Student: The target is deoxycytidine triphosphate deaminase, an enzyme of nucleotide metabolism, and the binder is a 63-residue minibinder.

Target sequence: MLGYDEFTKLNARYRVIHPFNPELMDGDGYVLTVRDDVEIRYLEHRNLVSHEIVFVPPDHVAHLTAKSRFGRLGISFLNAAKVHSGFVGRLALEVVNLNNDRDSVTIRKGEPFMHFELMRREGAPRPYQGRYMFQFMDDAEVEMYLELIGRELGGSMDVDILRELAEGRVRAVEEI

Starting binder: LTPLQKESFKDTREAWAKKNGVPPYGEEWIDDFMAWFEKRADFSPAELAELRELAREQARAAQ

Predicted structure:
Amino acid sequence: MLGYDEFTKLNARYRVIHPFNPELMDGDGYVLTVRDDVEIRYLEHRNLVSHEIVFVPPDHVAHLTAKSRFGRLGISFLNAAKVHSGFVGRLALEVVNLNNDRDSVTIRKGEPFMHFELMRREGAPRPYQGRYMFQFMDDAEVEMYLELIGRELGGSMDVDILRELAEGRVRAVEEI
Amino acid sequence: LTPLQKESFKDTREAWAKKNGVPPYGEEWIDDFMAWFEKRADFSPAELAELRELAREQARAAQ
Repeated sequence: MLGYDEFTKLNARYRVIHPFNPELMDGDGYVLTVRDDVEIRYLEHRNLVSHEIVFVPPDHVAHLTAKSRFGRLGISFLNAAKVHSGFVGRLALEVVNLNNDRDSVTIRKGEPFMHFELMRREGAPRPYQGRYMFQFMDDAEVEMYLELIGRELGGSMDVDILRELAEGRVRAVEEI
Repeated sequence: LTPLQKESFKDTREAWAKKNGVPPYGEEWIDDFMAWFEKRADFSPAELAELRELAREQARAAQ
């Protein structure tokens, strides 16, 4: 895992977290926050969207660890904990409310919910080019990341392909 | 340098200043910050010179 100095070094060059709040650095990673208020009824399946855009550079992978507080509220996370090399976008985390008392659970905008950790990977990069590339990003955000990627990683990530993916990107949770 | 890299530089400077208990845009801290930063960044000497000038501009604008 990349510690504080190595994480911030990578963020300086590749904007791994955007927006970046230094107070949300915690141990060997960054604490992601919830973008929207969400009420989750008993047995309801919901997608939680991160406030932050993440970019996992081609030579890295990321792991996600849920805050234990949500498990104690009866919230189960359904996603795999891995974020692919080369992924750019806000994270959509699938959850279900398994509260034993069948209570609704409300998660507030701005609440910490995931810990995002980076690891260096071995071998030739095979950057993500899937359906969820650039998800939940607006046009200005996409253009900023395409500019960064084109300048810094144009040999590893094909900007023409990425622009096509951005045109068809998922913009709302209702589309997943 | 891209807008996102400049924004990361600004955030990193602010974090460094907070950790060291100093004002983030003081001109007197630029050399200390840049010495710390260049050991932790993979920028070329030309890019580091551009970032150092950005730090001076930010310090002047904050006065």

Where do they meet?

Tutor: The binder's first helix lies along the target's N11 to E23 stretch and reaches a target helix bearing M144, L148 and E152. Its second helix, the following loop and its third helix also contribute. All the structures and binding effects here come from computation, not laboratory measurement.

Student: The binder's R40, in helix 2, makes a salt bridge with the target's D5. Tell me whether R40H affects binding.

Tutor: It seems to: predicted binding improves, so this becomes the baseline. H40 rests against the target's K9, while the binder's K19 takes over the salt bridge to D5 and its W36 adds a hydrogen bond there. The shorter side chain may make room for those neighbours.

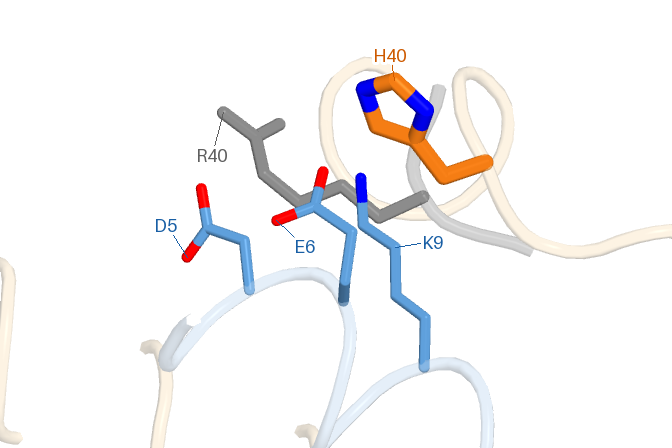
R40H beside the target's D5, E6 and K9, with the old side chain gray, the new one orange and target residues blue. Only one of the repeated predictions is pictured each time, with dashes for its possible hydrogen bonds; some don't hold up in repeat predictions, and the text doesn't count them.

Student: The binder's L4, in helix 1, nestles among the target's R15, H18, M144, Y145 and L148. Is the L4I variant predicted to be the better binder?

Tutor: No, predicted comparable, so the baseline stays. Isoleucine reaches the same residues, suggesting that this largely hydrophobic pocket accepts either shape.

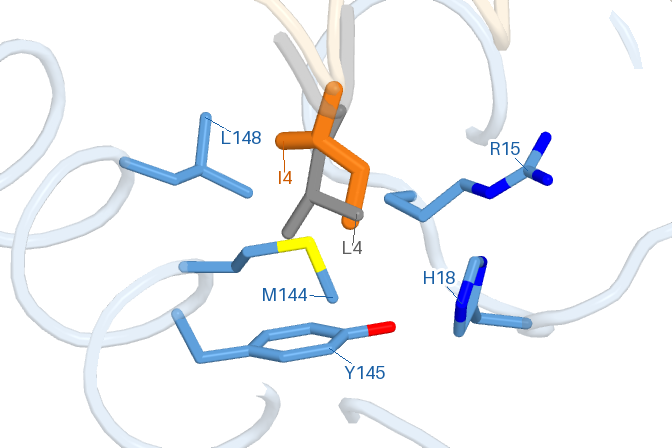
L4I among the target's R15, H18, M144, Y145 and L148.

Student: Next door, the binder's P3 only grazes the target's E147. In your view, does P3Q make it stick better?

Tutor: No, predicted binding stays roughly where it was, and P3 remains. Glutamine leans on the target's M144, but a contact at the rim apparently adds little.

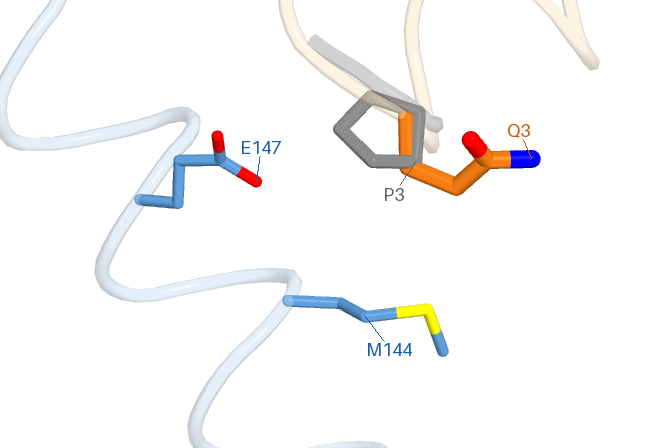
P3Q near the target's M144 and E147.

Student: In helix 1, the binder's S8 sits against the target's A12 and hydrogen-bonds to R15 and the backbone of N11. Should S8D be avoided?

Tutor: Yes, predicted binding drops sharply, and the binder can no longer be placed reliably. Aspartate might seem a good partner for R15, but it is larger and cannot donate a hydrogen bond as serine does. This snug spot probably needs the small hydroxyl.

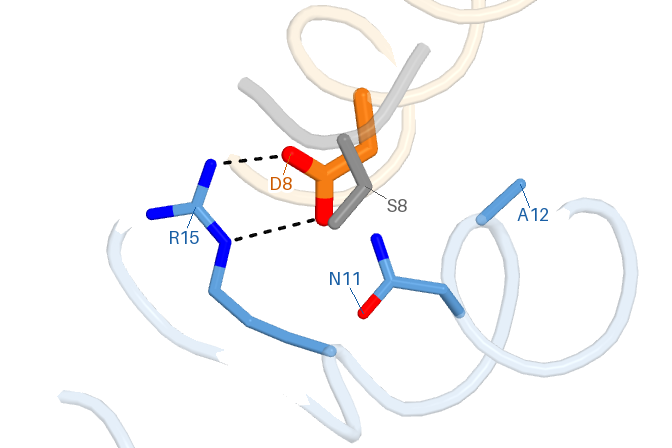
S8D with the target's N11, A12 and R15.

Student: The binder's F43, in the loop after helix 2, lies against the target's R13. How does F43I affect the thermodynamic favourability of binding?

Tutor: It is predicted to go down. Isoleucine finds no lasting contact, and the binder docks differently. A flat aromatic ring probably suits the arginine better than a short, branched chain.

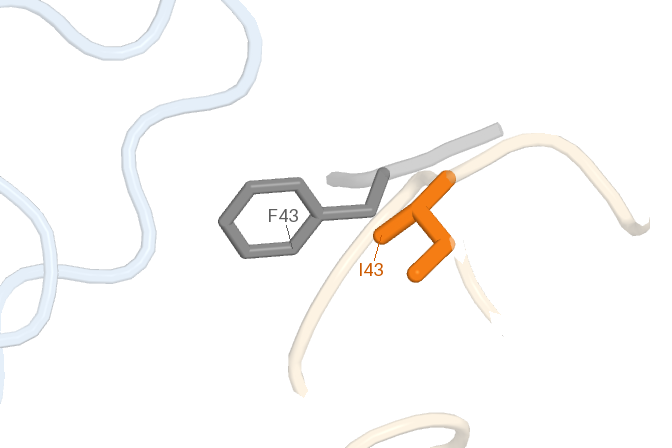
F43I, with the old binder laid onto the new arrangement and no target residue close enough to draw.

Student: The binder's E7, in helix 1, now forms a salt bridge with the target's R15, while its W29, in helix 2, has no consistent contact. Could E7L with W29N cost some grip?

Tutor: No, the modelled grip tightens, and both swaps enter the baseline. L7 just brushes the target's R15 and H18, and N29 stays clear. The contacts don't explain the gain, and neither swap can be credited alone.

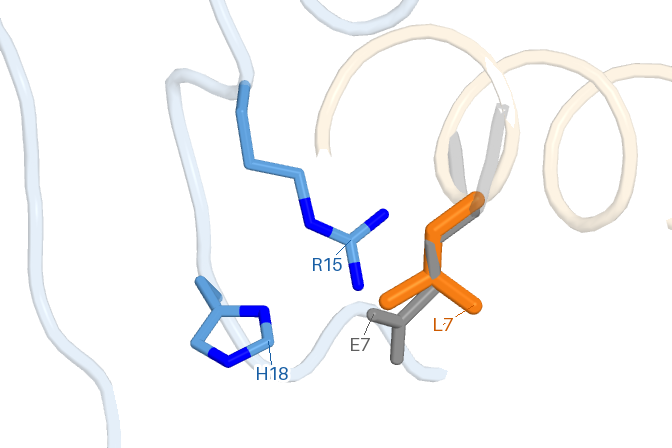
E7L near the target's R15 and H18.

Student: The binder's K19, in helix 1, touches the target's Y4 and pairs with D5. Tell me whether K19V affects binding.

Tutor: It seems to: predicted binding weakens, so K19 stays. Valine hardly reaches Y4, and the binder's W36 loses its hydrogen bonds to the target's D5 and K9. The binder's H40 picks up D5, but that apparently cannot replace the long, charged lysine.

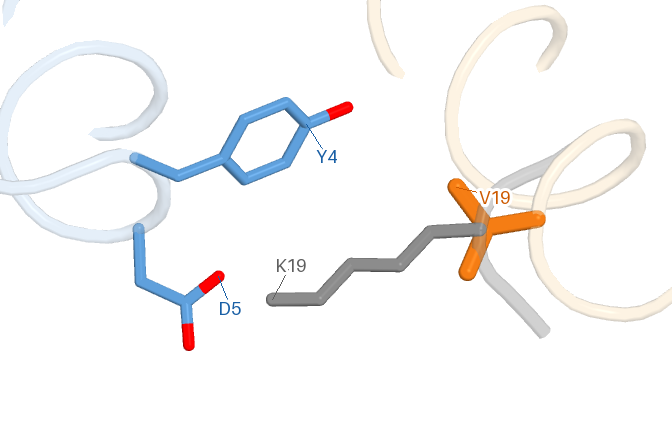
K19V beside the target's Y4 and D5.

Student: The binder's F37, in helix 2, rests on the target's A12. Is the F37L variant predicted to bind better?

Tutor: No, predicted worse. Leucine only skims the target's K9 and A12, and new hydrogen bonds elsewhere don't compensate. Alanine offers so little side chain that covering it may take a large partner.

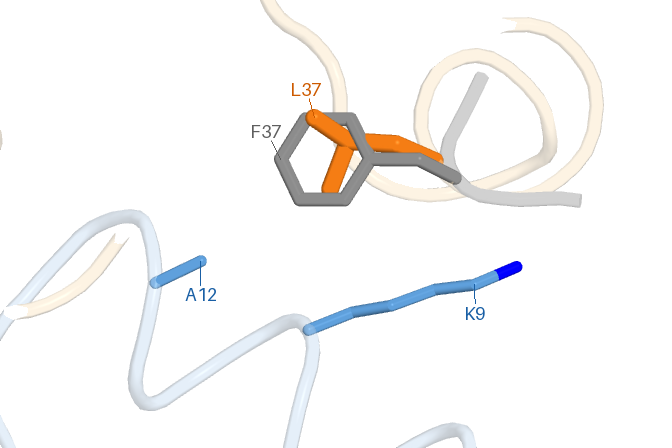
F37L near the target's K9 and A12.

Student: At the binder's tip, L1 lightly touches the target's R151, and its L7 brushes R15 and H18. Does L1D with L7H make it stick better?

Tutor: No, it makes predicted binding far worse, leaving no dependable arrangement. Both swaps replace hydrophobic side chains with polar ones, but such faint original contacts don't explain the loss or show which swap matters.

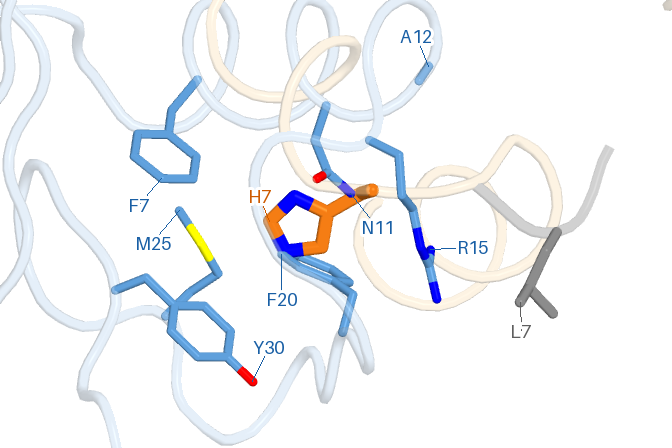
L7H laid onto the earlier complex, near target residues including N11, R15 and F20.

Student: The binder's D11, in helix 1, forms a salt bridge with the target's R15 and touches F20. Its loop residue D42 meets the target's R13 through a backbone hydrogen bond. Should D11N with D42T be avoided?

Tutor: Yes, predicted binding falls steeply, with no trustworthy placement. Each swap removes a negative charge beside a target arginine, and threonine may also reshape the loop. Either could be responsible.

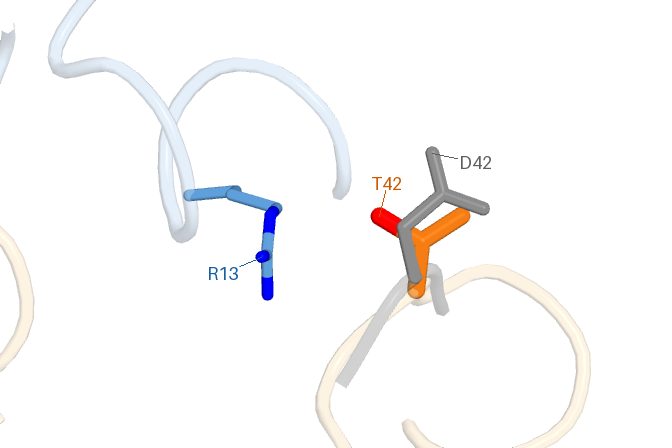
D42T laid onto the earlier complex, beside the target's R13.

Student: The binder's A41, in that same loop, makes no persistent contact. How does A41F affect the favourability of binding?

Tutor: It is predicted to go up, and F41 joins the baseline. The ring settles on the target's K9 and A12, the binder's F43 regains contact with A12, and its D42 forms a salt bridge with K9. The binder's K19 and W36 let go of the target's D5, but filling the space beside the loop seems to outweigh that.

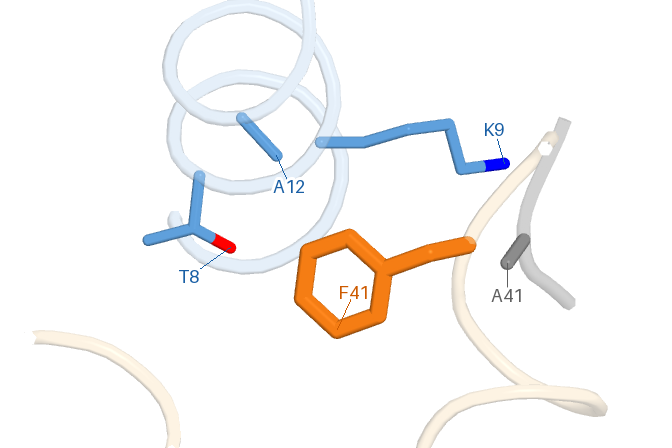
A41F by the target's T8, K9 and A12, with the old binder laid onto the new arrangement.

Student: The binder's P3 grazes the target's M144 and E147, while its D42 now holds both K9 and R13. Could P3A with D42T cost some grip?

Tutor: Yes, the predicted grip loosens greatly, and no convincing complex emerges. Threonine cannot keep the salt bridge to K9. Since position 3 tolerates glutamine and both pairs containing D42T fare badly, D42T is the likelier cause, though it is not tried alone.

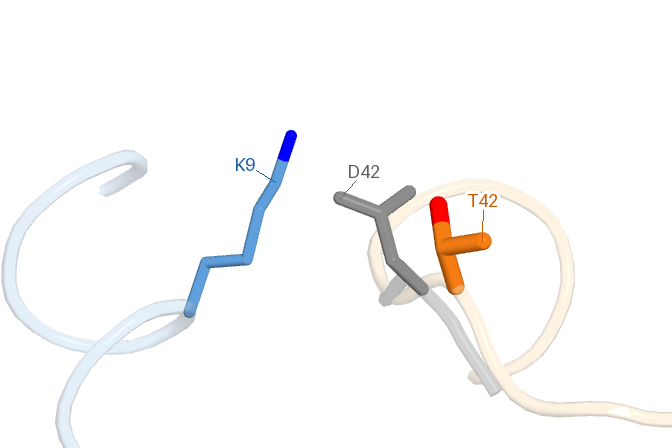
D42T laid onto the earlier complex, beside the target's K9.

Student: The binder's L4 still fills its pocket, and its F41 covers the target's K9 and A12. Tell me whether L4I with F41L affects binding.

Tutor: It seems to: predicted binding weakens greatly. I4 loses the target's H18, L41 keeps only K9, and the binder's D42 and F43 lose K9 and A12 respectively. L4I alone is neutral on an earlier baseline, so I suspect the missing ring, though the swaps may act together.

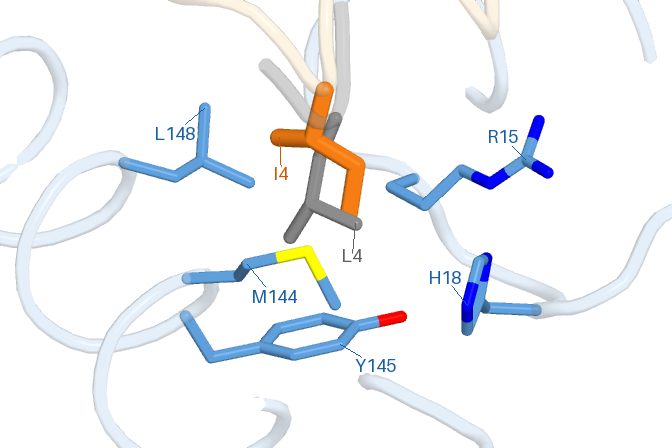
L4I with the target's R15, H18, M144, Y145 and L148.

Student: Back to the binder's D11, which pairs with the target's R15 and touches F20. Is the D11H variant predicted to be better?

Tutor: No, predicted far worse, with the binder's position left uncertain. Histidine is bulkier and offers no negative charge, so it probably cannot hold R15.

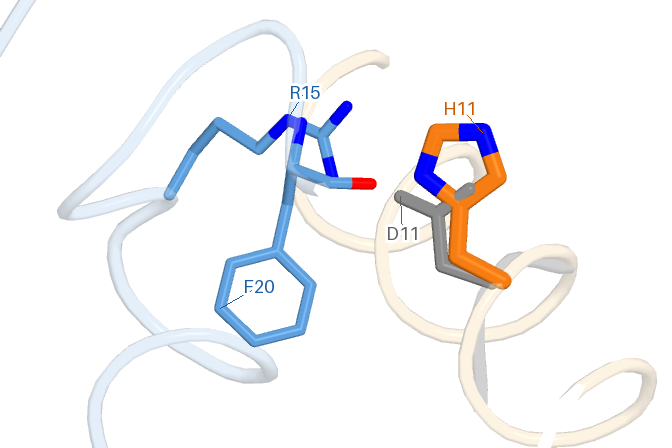
D11H laid onto the earlier complex, near the target's R15 and F20.

Student: Does D11Q, at that same contact with the target's R15 and F20, make the binder stick better?

Tutor: No, it makes predicted binding much worse, again without a reliable placement. Glutamine can hydrogen-bond but is neutral. Together with histidine and the paired asparagine swap, this suggests that the charge matters.

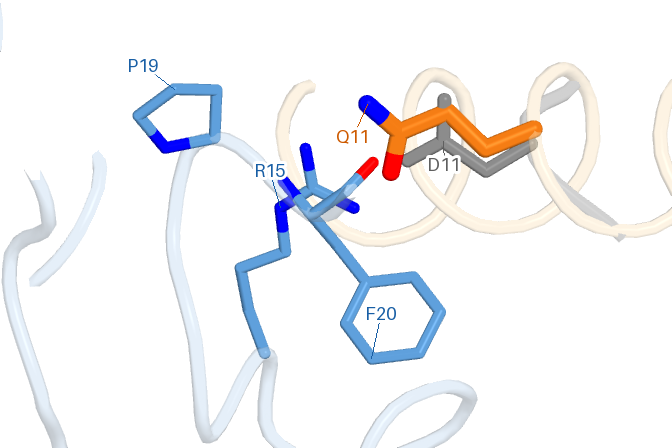
D11Q laid onto the earlier complex, near the target's R15, P19 and F20.

Student: The binder's E47, in helix 3, makes a salt bridge with the target's R13 but also sits near the like-charged E152. Should E47W be avoided?

Tutor: Yes, predicted binding drops a long way. Tryptophan lies against R13, but the binder shifts, its F41 leaves the target's A12, and its D42 loses K9 and R13. The salt bridge probably steadies this region, which seems worth more than escaping the repulsion.

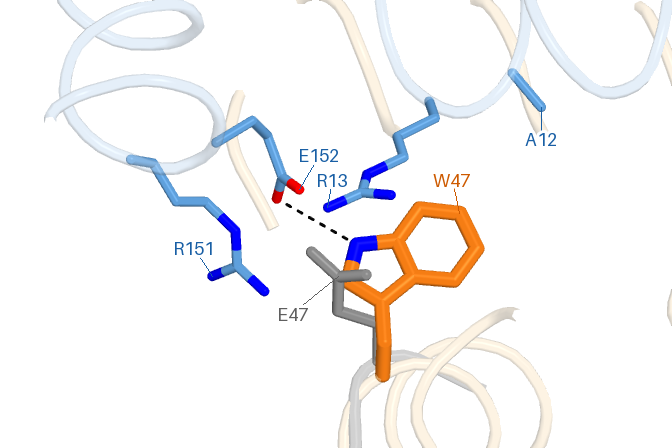
E47W near the target's A12, R13, R151 and E152, with the old binder laid onto the new arrangement.

Student: The binder's Q5, in helix 1, touches the target's L148 and hydrogen-bonds to E152 and the backbone of R13. How does Q5E affect the favourability of binding?

Tutor: It is predicted to plunge, and no credible docking remains. Glutamate has nearly the same shape, but it lacks the amide's hydrogen-bond donor and would put a negative charge against E152.

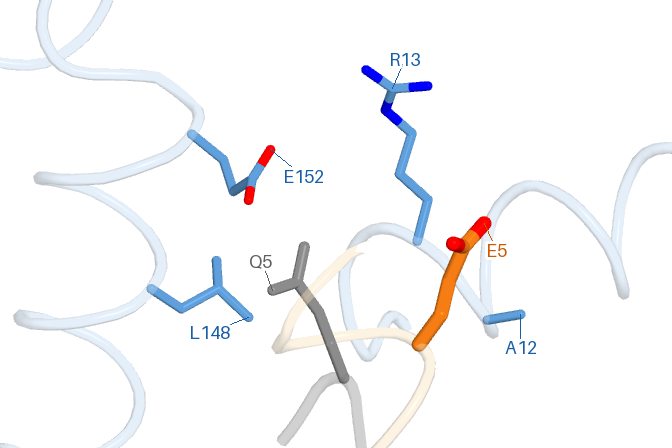
Q5E with the target's A12, R13, L148 and E152.

Student: Which design is best overall?

Tutor: The one carrying R40H, E7L, W29N and A41F. It is predicted to bind far better than the start, with a confidently modelled interface.

Final binder: LTPLQKLSFKDTREAWAKKNGVPPYGEENIDDFMAWFEKHFDFSPAELAELRELAREQARAAQ

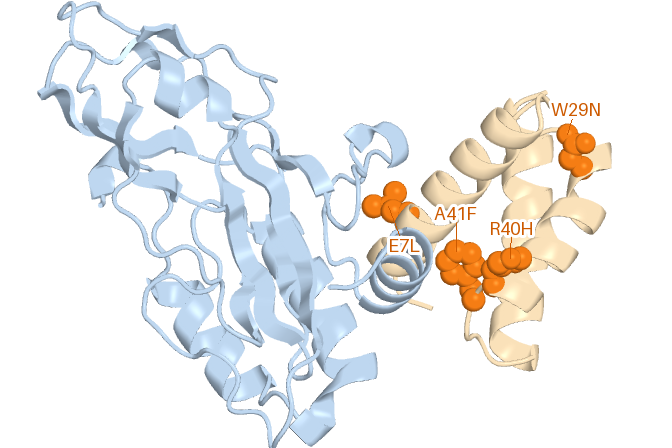
The whole final complex, with the target pale blue, the binder pale orange and side chains that differ from the start as orange spheres.

Student: So what does this target want from a binder?

Tutor: Along binder helix 1, the predictions favor a hydrophobic residue at 4 for the pocket by the target's M144, Y145 and L148, a neutral amide at 5 facing E152, a small hydroxyl at 8 by the N11 backbone, and aspartate at 11 for R15.

Around the target's K9, A12 and R13, they favor aromatic rings at binder positions 37, 41 and 43, glutamate at 47 and probably aspartate at 42. Histidine beats arginine at 40, and lysine beats valine at 19, at least before F41 arrives. L7 and N29 are supported only as a pair.

They argue against trading those rings for smaller aliphatic side chains, removing the acids that meet the target's arginines, or adding acids at binder positions 5 and 8, where hydrogen-bond donors appear to be needed.